Mutational analysis of a minibinder against a MAGE domain-containing protein

Target, a MAGE domain-containing protein: MKNIKELLKNLTKFILLNPQKMIREDDLKNLSKDFNFKEVMSEIYMNLKNIGFELIKTKFLEQQFYILTSEGKDDSITPSQYGALALIIALSKEIDGNIKLSELKEIFKEVWDTDIQTLIDRDYLRKFDELGIVKVAPLGKAIMKEIINDIKLNTFLDIFN

Starting minibinder: MSLVEKMEKAFKKIEKLFKKVKGKLTKKEKRIFYLFEGAKDALREYKDLEKSGSASDELLKYFAKALESILEILEEFVKQLEKKE

Backbone model:
């Protein structure tokens, strides 16, 4: 039998060795060639989960990405910072688009230089000064999905897409 | 009931439940309290922004909707935890 096992091994290695923790879905589809992509990724997901990793799908800049995370959390992020991130994600959904930098500064005026700057520094948020907008970065979406998965509220995962 | 009154009532319920079950929660389940503490901070900011009159009605509307989304998550978690009791 040719060689879904070898494909799975090679794709799993590609995901694990990716230094950026983010992989475009289209790149994975191209590497899976003639195999059923959905079945391939389901098996990779289970194999990674069995060794302590979570593979999370999210959308960023009109493209689908897979994010490799661990079961750990970032203990350097305060509850206030996690809460601010969750609020910013929910706000992004309500605005149906990009959050204006000026609006975010108005909401988070008191903690802009502390909590929000930390979220930007750690790539949970990306600031685009030339466009005057803020976007939730893939890592920011992934960590919030991880929290939702941990408490088994899967019906709310769509907020974080 | 106003959004502020709804959220304050929900926060009191969540705090009471947390005190009861804190020792029974897994480390992962305790992460919900990041959302809870963040939501409390956000409600305070909403109240300040509304009182100052400096924010547009549109921004306050979006802020309130975002707070409601977070509240729904917290309330669903509480409901699930109560069923496990």

All structures and binding outcomes reported here were predicted by computer, and none was measured.

1. Y34F/L59A was a poorer predicted binder than the starting design, which remained the current lead. Y34, in binder helix 2, had hydrogen-bonded to target K73 and rested against target P79 and Y82. L59, in helix 3, had lain against target E103 and I107. Phenylalanine lacks the hydroxyl and alanine has much less nonpolar surface, so either change could have mattered. The candidate could not be placed reliably on the target, leaving its contacts unknown.

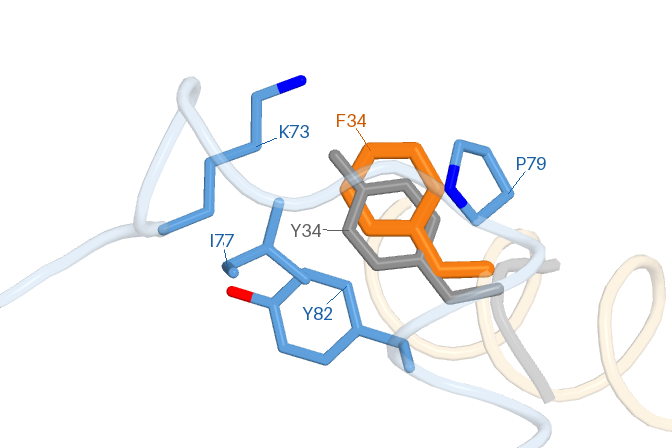
Binder mutation Y34F near target K73, P79 and Y82, with the old side chain in gray, the new one in orange and target residues in blue. These views use one predicted model apiece and draw its polar contacts as dashes; the discussion ignores those that don't recur across predictions.

2. Y34I/A55G also gave a poorer predicted binder and was dropped. Isoleucine removed both the ring and the hydroxyl that binder Y34 had presented to target K73, P79 and Y82. Binder A55, in a loop, had only grazed target E106, although glycine could have loosened that loop. With no dependable model of the complex, the loss of the tyrosine was a plausible but unconfirmed cause.

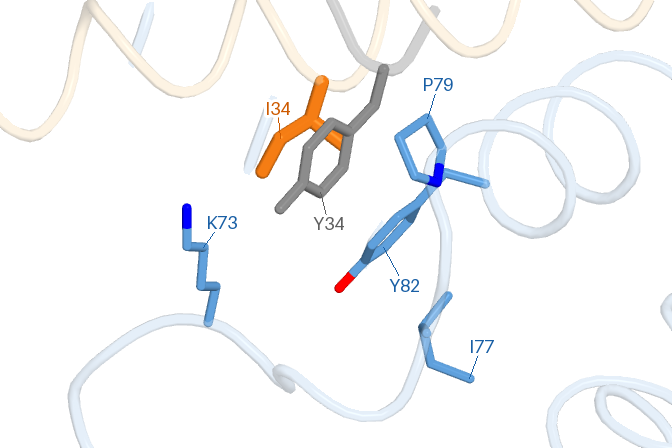
Binder mutation Y34I near target K73, P79 and Y82.

3. The candidate L59F/E72S/E76I was a poorer predicted binder than the current lead and was not kept. All three positions lay in binder helix 3, where L59 had contacted target E103 and I107, E72 had met target F156, and E76 had met target L153 and F156. The ring at 59 may have fitted badly, or the two glutamate replacements may have covered the target's nonpolar side chains less well. The binding mode was too uncertain to tell.

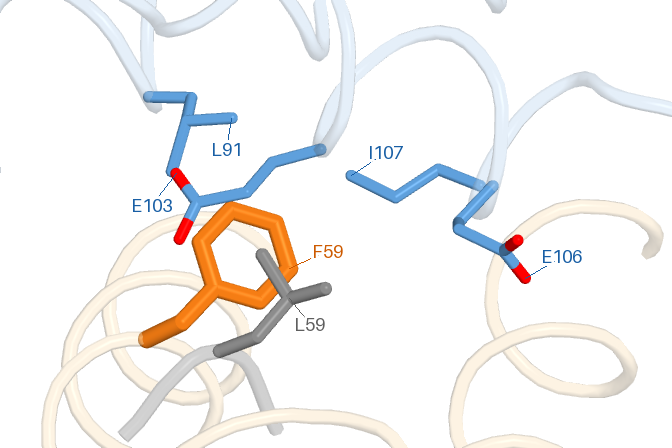
Binder mutation L59F near target L91, E103, E106 and I107.

4. With L59P/F63V, the design became a much poorer predicted binder, and the current lead stood. Binder L59 and F63, a turn apart, had both contacted target I107, and F63 had also reached target L87. Proline lacks a backbone hydrogen-bond donor, while valine is short and branches close to the backbone. Together they may have disturbed helix 3 and its nonpolar contacts, though no reliable complex was obtained.

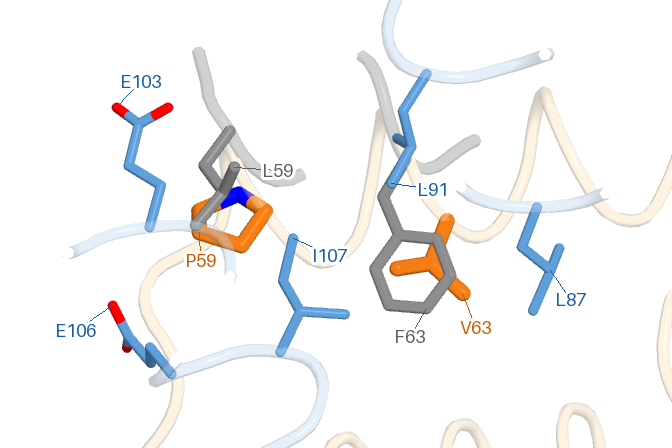
Binder mutations F63V and L59P near target L87, L91, E103, E106 and I107.

5. K6R/R44K/S69R was a better predicted binder and became the current lead. Binder S69, in helix 3, had only brushed target A90, E94 and I159. The longer, positively charged R69 formed a salt bridge with E94 and lay against both E94 and I159. Positions 6 and 44 had no persistent contact with the target before or after, so R69 was the likeliest contributor, though it was not tested alone. Binder K27 and L49 also gained contacts with target G72 and E106, respectively.

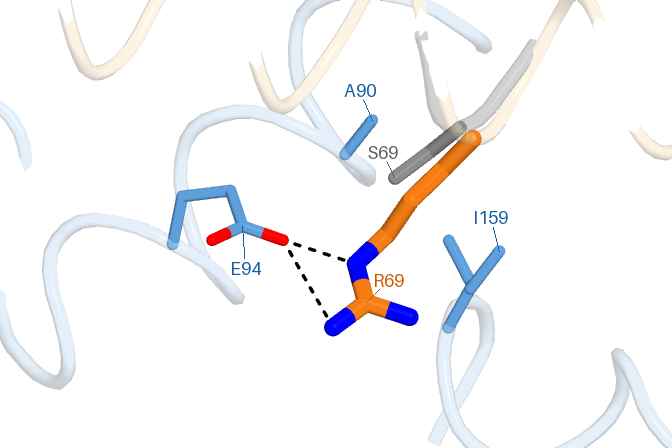
Binder mutation S69R near target A90, E94 and I159.

6. R31N/F77Y yielded a far poorer predicted binder and was discarded. R31, in binder helix 2, had formed a salt bridge with target E146 and contacted target D74 and I147. Binder F77, in helix 3, had rested on target I151. Asparagine has neither the charge nor the reach of arginine, and tyrosine adds a polar group to a ring that had served as a nonpolar contact. Either could have been costly, but the model settled on no trustworthy arrangement.

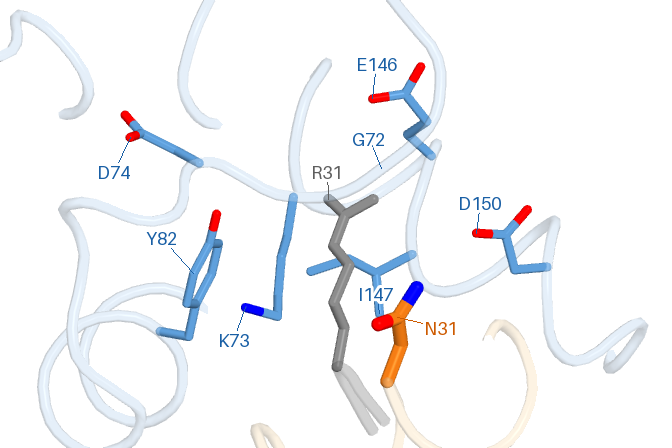
Binder mutation R31N near target D74, Y82, E146, I147 and D150.

7. Relative to the current lead, R31I/L35F was a poorer predicted binder, and neither mutation was retained. Binder I31 contacted target K73, Y82 and I147 but could not keep the arginine's salt bridge with target E146, which paired with binder K28 instead. Binder L35 had only skimmed target Y82 and A86, whereas F35 pressed against target A86, M144 and I148. The contact between binder K27 and target G72 was lost. The added nonpolar contact may have failed to make up for the arginine, or the larger ring may itself have been unfavorable.

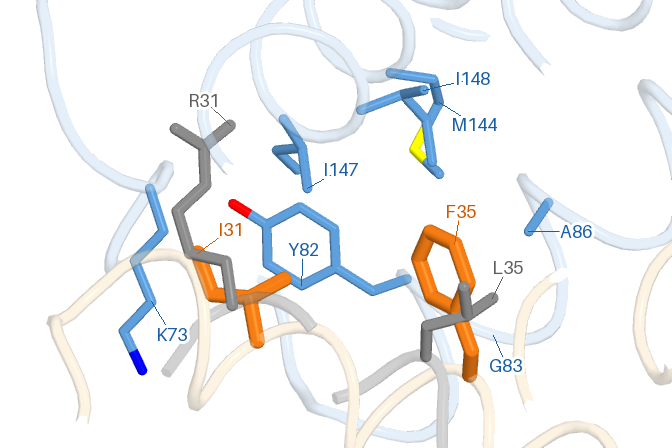
Binder mutations R31I and L35F near target K73, Y82, A86, M144, I147 and I148.

8. E45D/K65V, too, was a poorer predicted binder and was set aside. E45, in binder helix 2, had lain against target I107, but the shorter D45 only just reached target I107 and F108. Binder V65 still contacted target E94, without the positive charge that K65 had held beside that acid. Lost reach and lost charge complementarity were both possible explanations. Binder K27 again lost its contact with target G72.

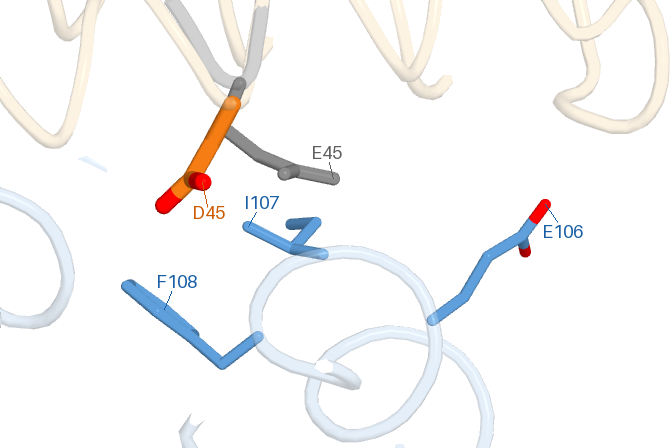
Binder mutation E45D near target E106, I107 and F108.

9. K65R/E68Q produced a better predicted binder and was adopted as the current lead. Binder R65 lay against target E94, as the lysine had, and position 68 made no lasting target contact in either form. The contacts did not explain the gain, although removing a negative charge from this part of helix 3 may have suited the acidic E94. The contact between binder K27 and target G72 disappeared here as well, suggesting that it was dispensable.

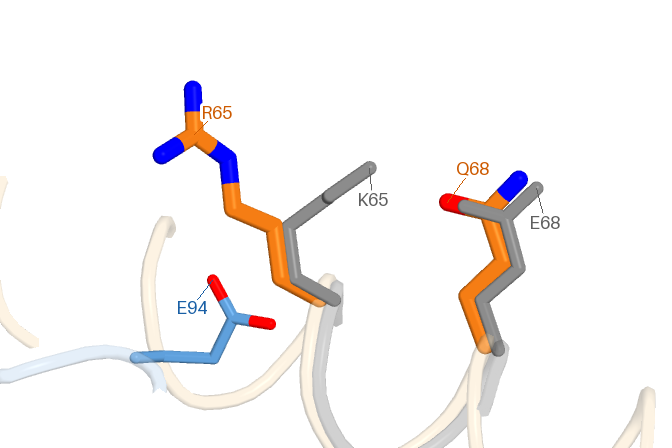
Binder mutations K65R and E68Q near target E94.

10. A much poorer predicted binder resulted from A42V/R69S/E76V, so the current lead was unchanged. Returning binder position 69 to serine preserved contact with target I159 but removed the salt bridge with target E94. Binder V42 pressed on target G83 and L87, where alanine had only grazed L87, and binder V76 kept the glutamate's contacts with target L153 and F156. Binder E29 and L49 lost touch with target I151 and I107, respectively. The result was consistent with an important role for R69, but crowding at 42 or the change at 76 could also have contributed.

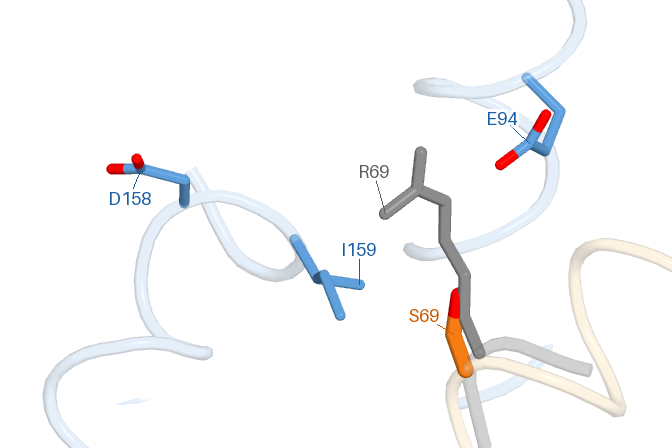
Binder mutation R69S near target E94, D158 and I159.

11. L35V/Y62A was a better predicted binder and replaced the current lead. Binder V35 retained the leucine's contact with target A86. In helix 3, Y62 had lain against target E94 and I95, whereas A62 only lightly touched these and target L91. Binder A42 gained contact with target L87, while binder K28 lost a salt bridge with target D150 and binder I70 lost contact with target A86. The smaller side chains may have let the helices seat more comfortably, but the contacts offered no clear explanation.

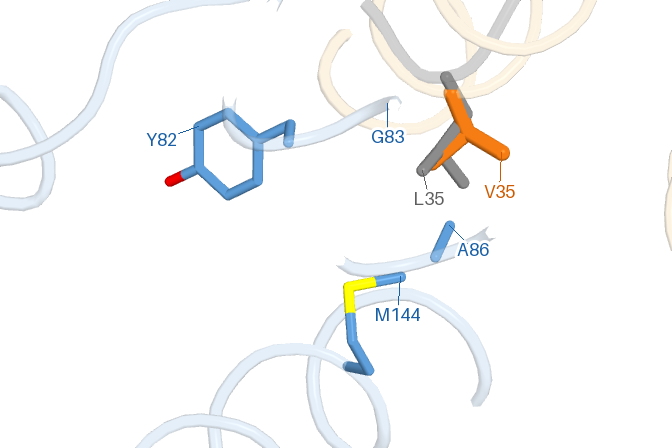
Binder mutation L35V near target Y82, G83, A86 and M144.

12. The candidate R31K/Y34K/E76S was a far poorer predicted binder and went no further. In the current lead, binder R31 formed salt bridges with target D74, E146 and D150 and contacted target Y82 and I147. Lysine kept the charge but lacked the broad guanidinium group that can engage several partners. Binder position 34 also lost the ring that had met target P79 and Y82, and position 76 lost much of the side chain that had met target L153 and F156. No credible complex emerged to distinguish these effects.

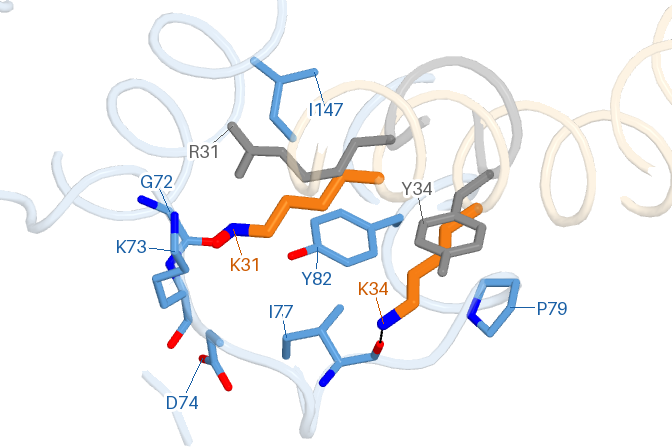
Binder mutations R31K and Y34K near target K73, D74, P79, Y82 and I147.

13. A42G/F63L gave a better predicted binder and was carried forward as the current lead. Binder A42 had rested against target L87, which G42 scarcely reached. Binder L63 kept the phenylalanine's contact with L87 but not that with target I107. Because the gain came with less contact, relief of crowding around L87 was a possible reason. This would agree with the result for A42V in candidate 10, although neither position was varied alone.

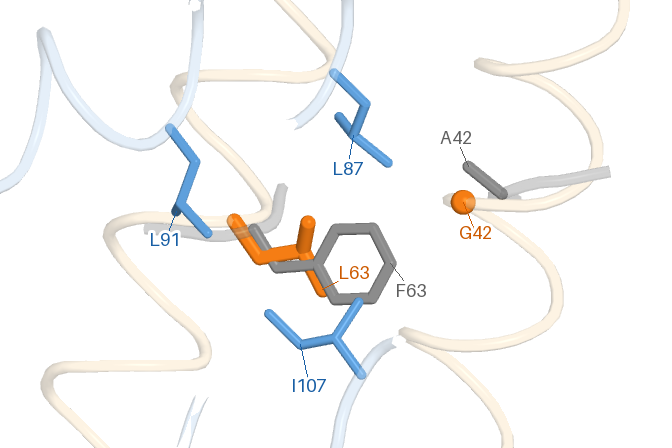
Binder mutations F63L and A42G near target L87, L91 and I107.

14. L59Q/F77K made the design a much poorer predicted binder and was rejected. Binder Q59 still contacted target E103 and hydrogen-bonded to target E106, but no longer met target I107. Binder K77 left target I151 to contact target I147 and hydrogen-bond to the backbone of target E146. Binder R31 lost its salt bridge with E146 and its contact with I147. Binder K28 switched from target D150 to a salt bridge with E146, and binder V35 reached I147. The new interactions apparently did not compensate for the lost nonpolar contacts and the disruption at R31.

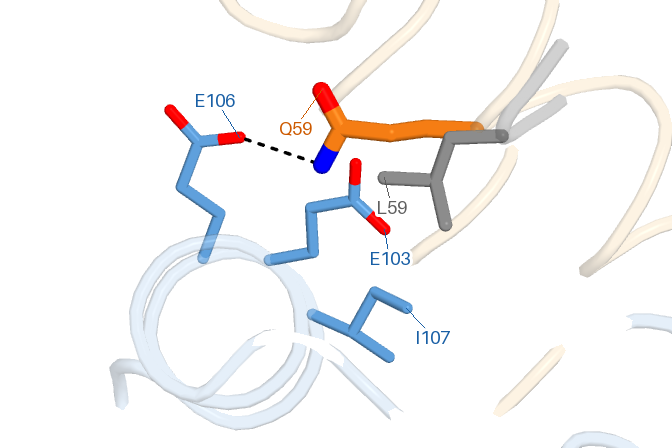
Binder mutation L59Q near target E103, E106 and I107.

15. A55L/K83A was a comparable predicted binder to the current lead and was not adopted. In the binder loop, L55 lay against target E106 and I107, where alanine had only brushed E106, and binder S54 gained a hydrogen bond to E106. Binder position 83 had no stable target contact with either side chain. Extra contact at this edge of the interface thus brought no evident benefit.

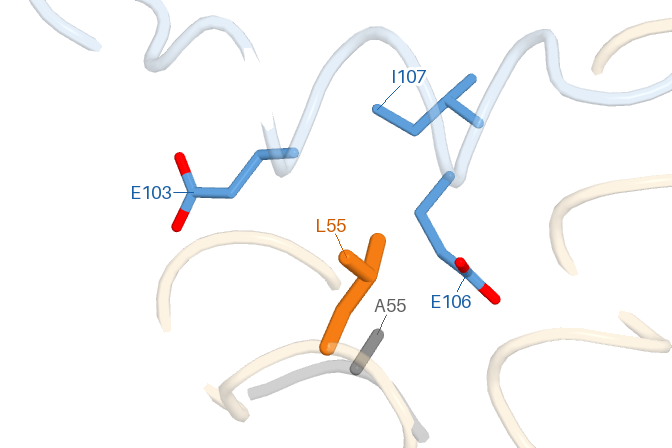
Binder mutation A55L near target E103, E106 and I107.

The best design was candidate 13, which carried K6R/L35V/A42G/R44K/Y62A/F63L/K65R/E68Q/S69R. It was a far better predicted binder than the starting design, and its interface was modelled with confidence.

Final minibinder: MSLVERMEKAFKKIEKLFKKVKGKLTKKEKRIFYVFEGAKDGLKEYKDLEKSGSASDELLKALARALQRILEILEEFVKQLEKKE

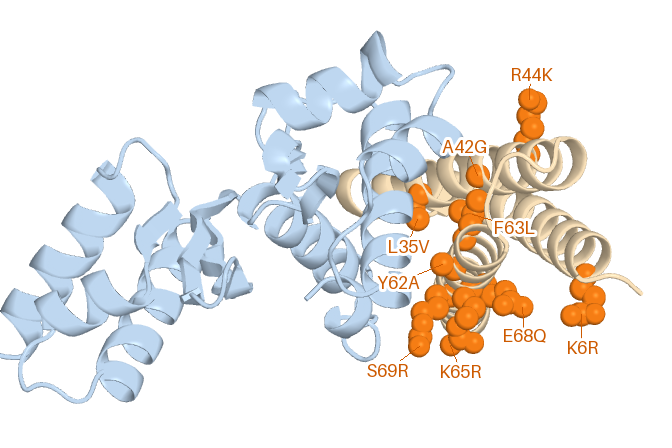
The whole final complex, with the target in pale blue, the binder in pale orange and side chains that differ from the start as orange spheres.

Overall, the predictions favored a nonpolar face on binder helices 2 and 3, bordered by arginines. At its center, binder L63, A66, L67 and I70 covered target L87, A90 and L91, and binder L59 met target I107. Binder I32 and F77 met target I151, and binder I73 met target F156, I159 and F160. Binder Y34 presented its ring to target P79 and Y82, although its initial hydrogen bond to target K73 did not persist. Among the charged residues, binder R31 paired with target E146 and D150, binder R69 paired with target E94, and R65 lay alongside that same acid. Long glutamate side chains at binder 45, 72 and 76 lay against target I107, L153 and F156, with E45 also forming a salt bridge to target K109.

Because mutations were always combined, the preferences at individual positions remained inferences. The predictions favored keeping arginine at binder positions 31 and 69, a positive charge at 65, tyrosine at 34, leucine at 59, phenylalanine at 77 and glutamate at 45, 72 and 76. They also favored reduced bulk in the form of V35, G42, A62 and L63. They argued against shortening or neutralizing the arginines, enlarging positions 35 and 42, and putting polar groups at 59 and 77, even where such changes created new contacts.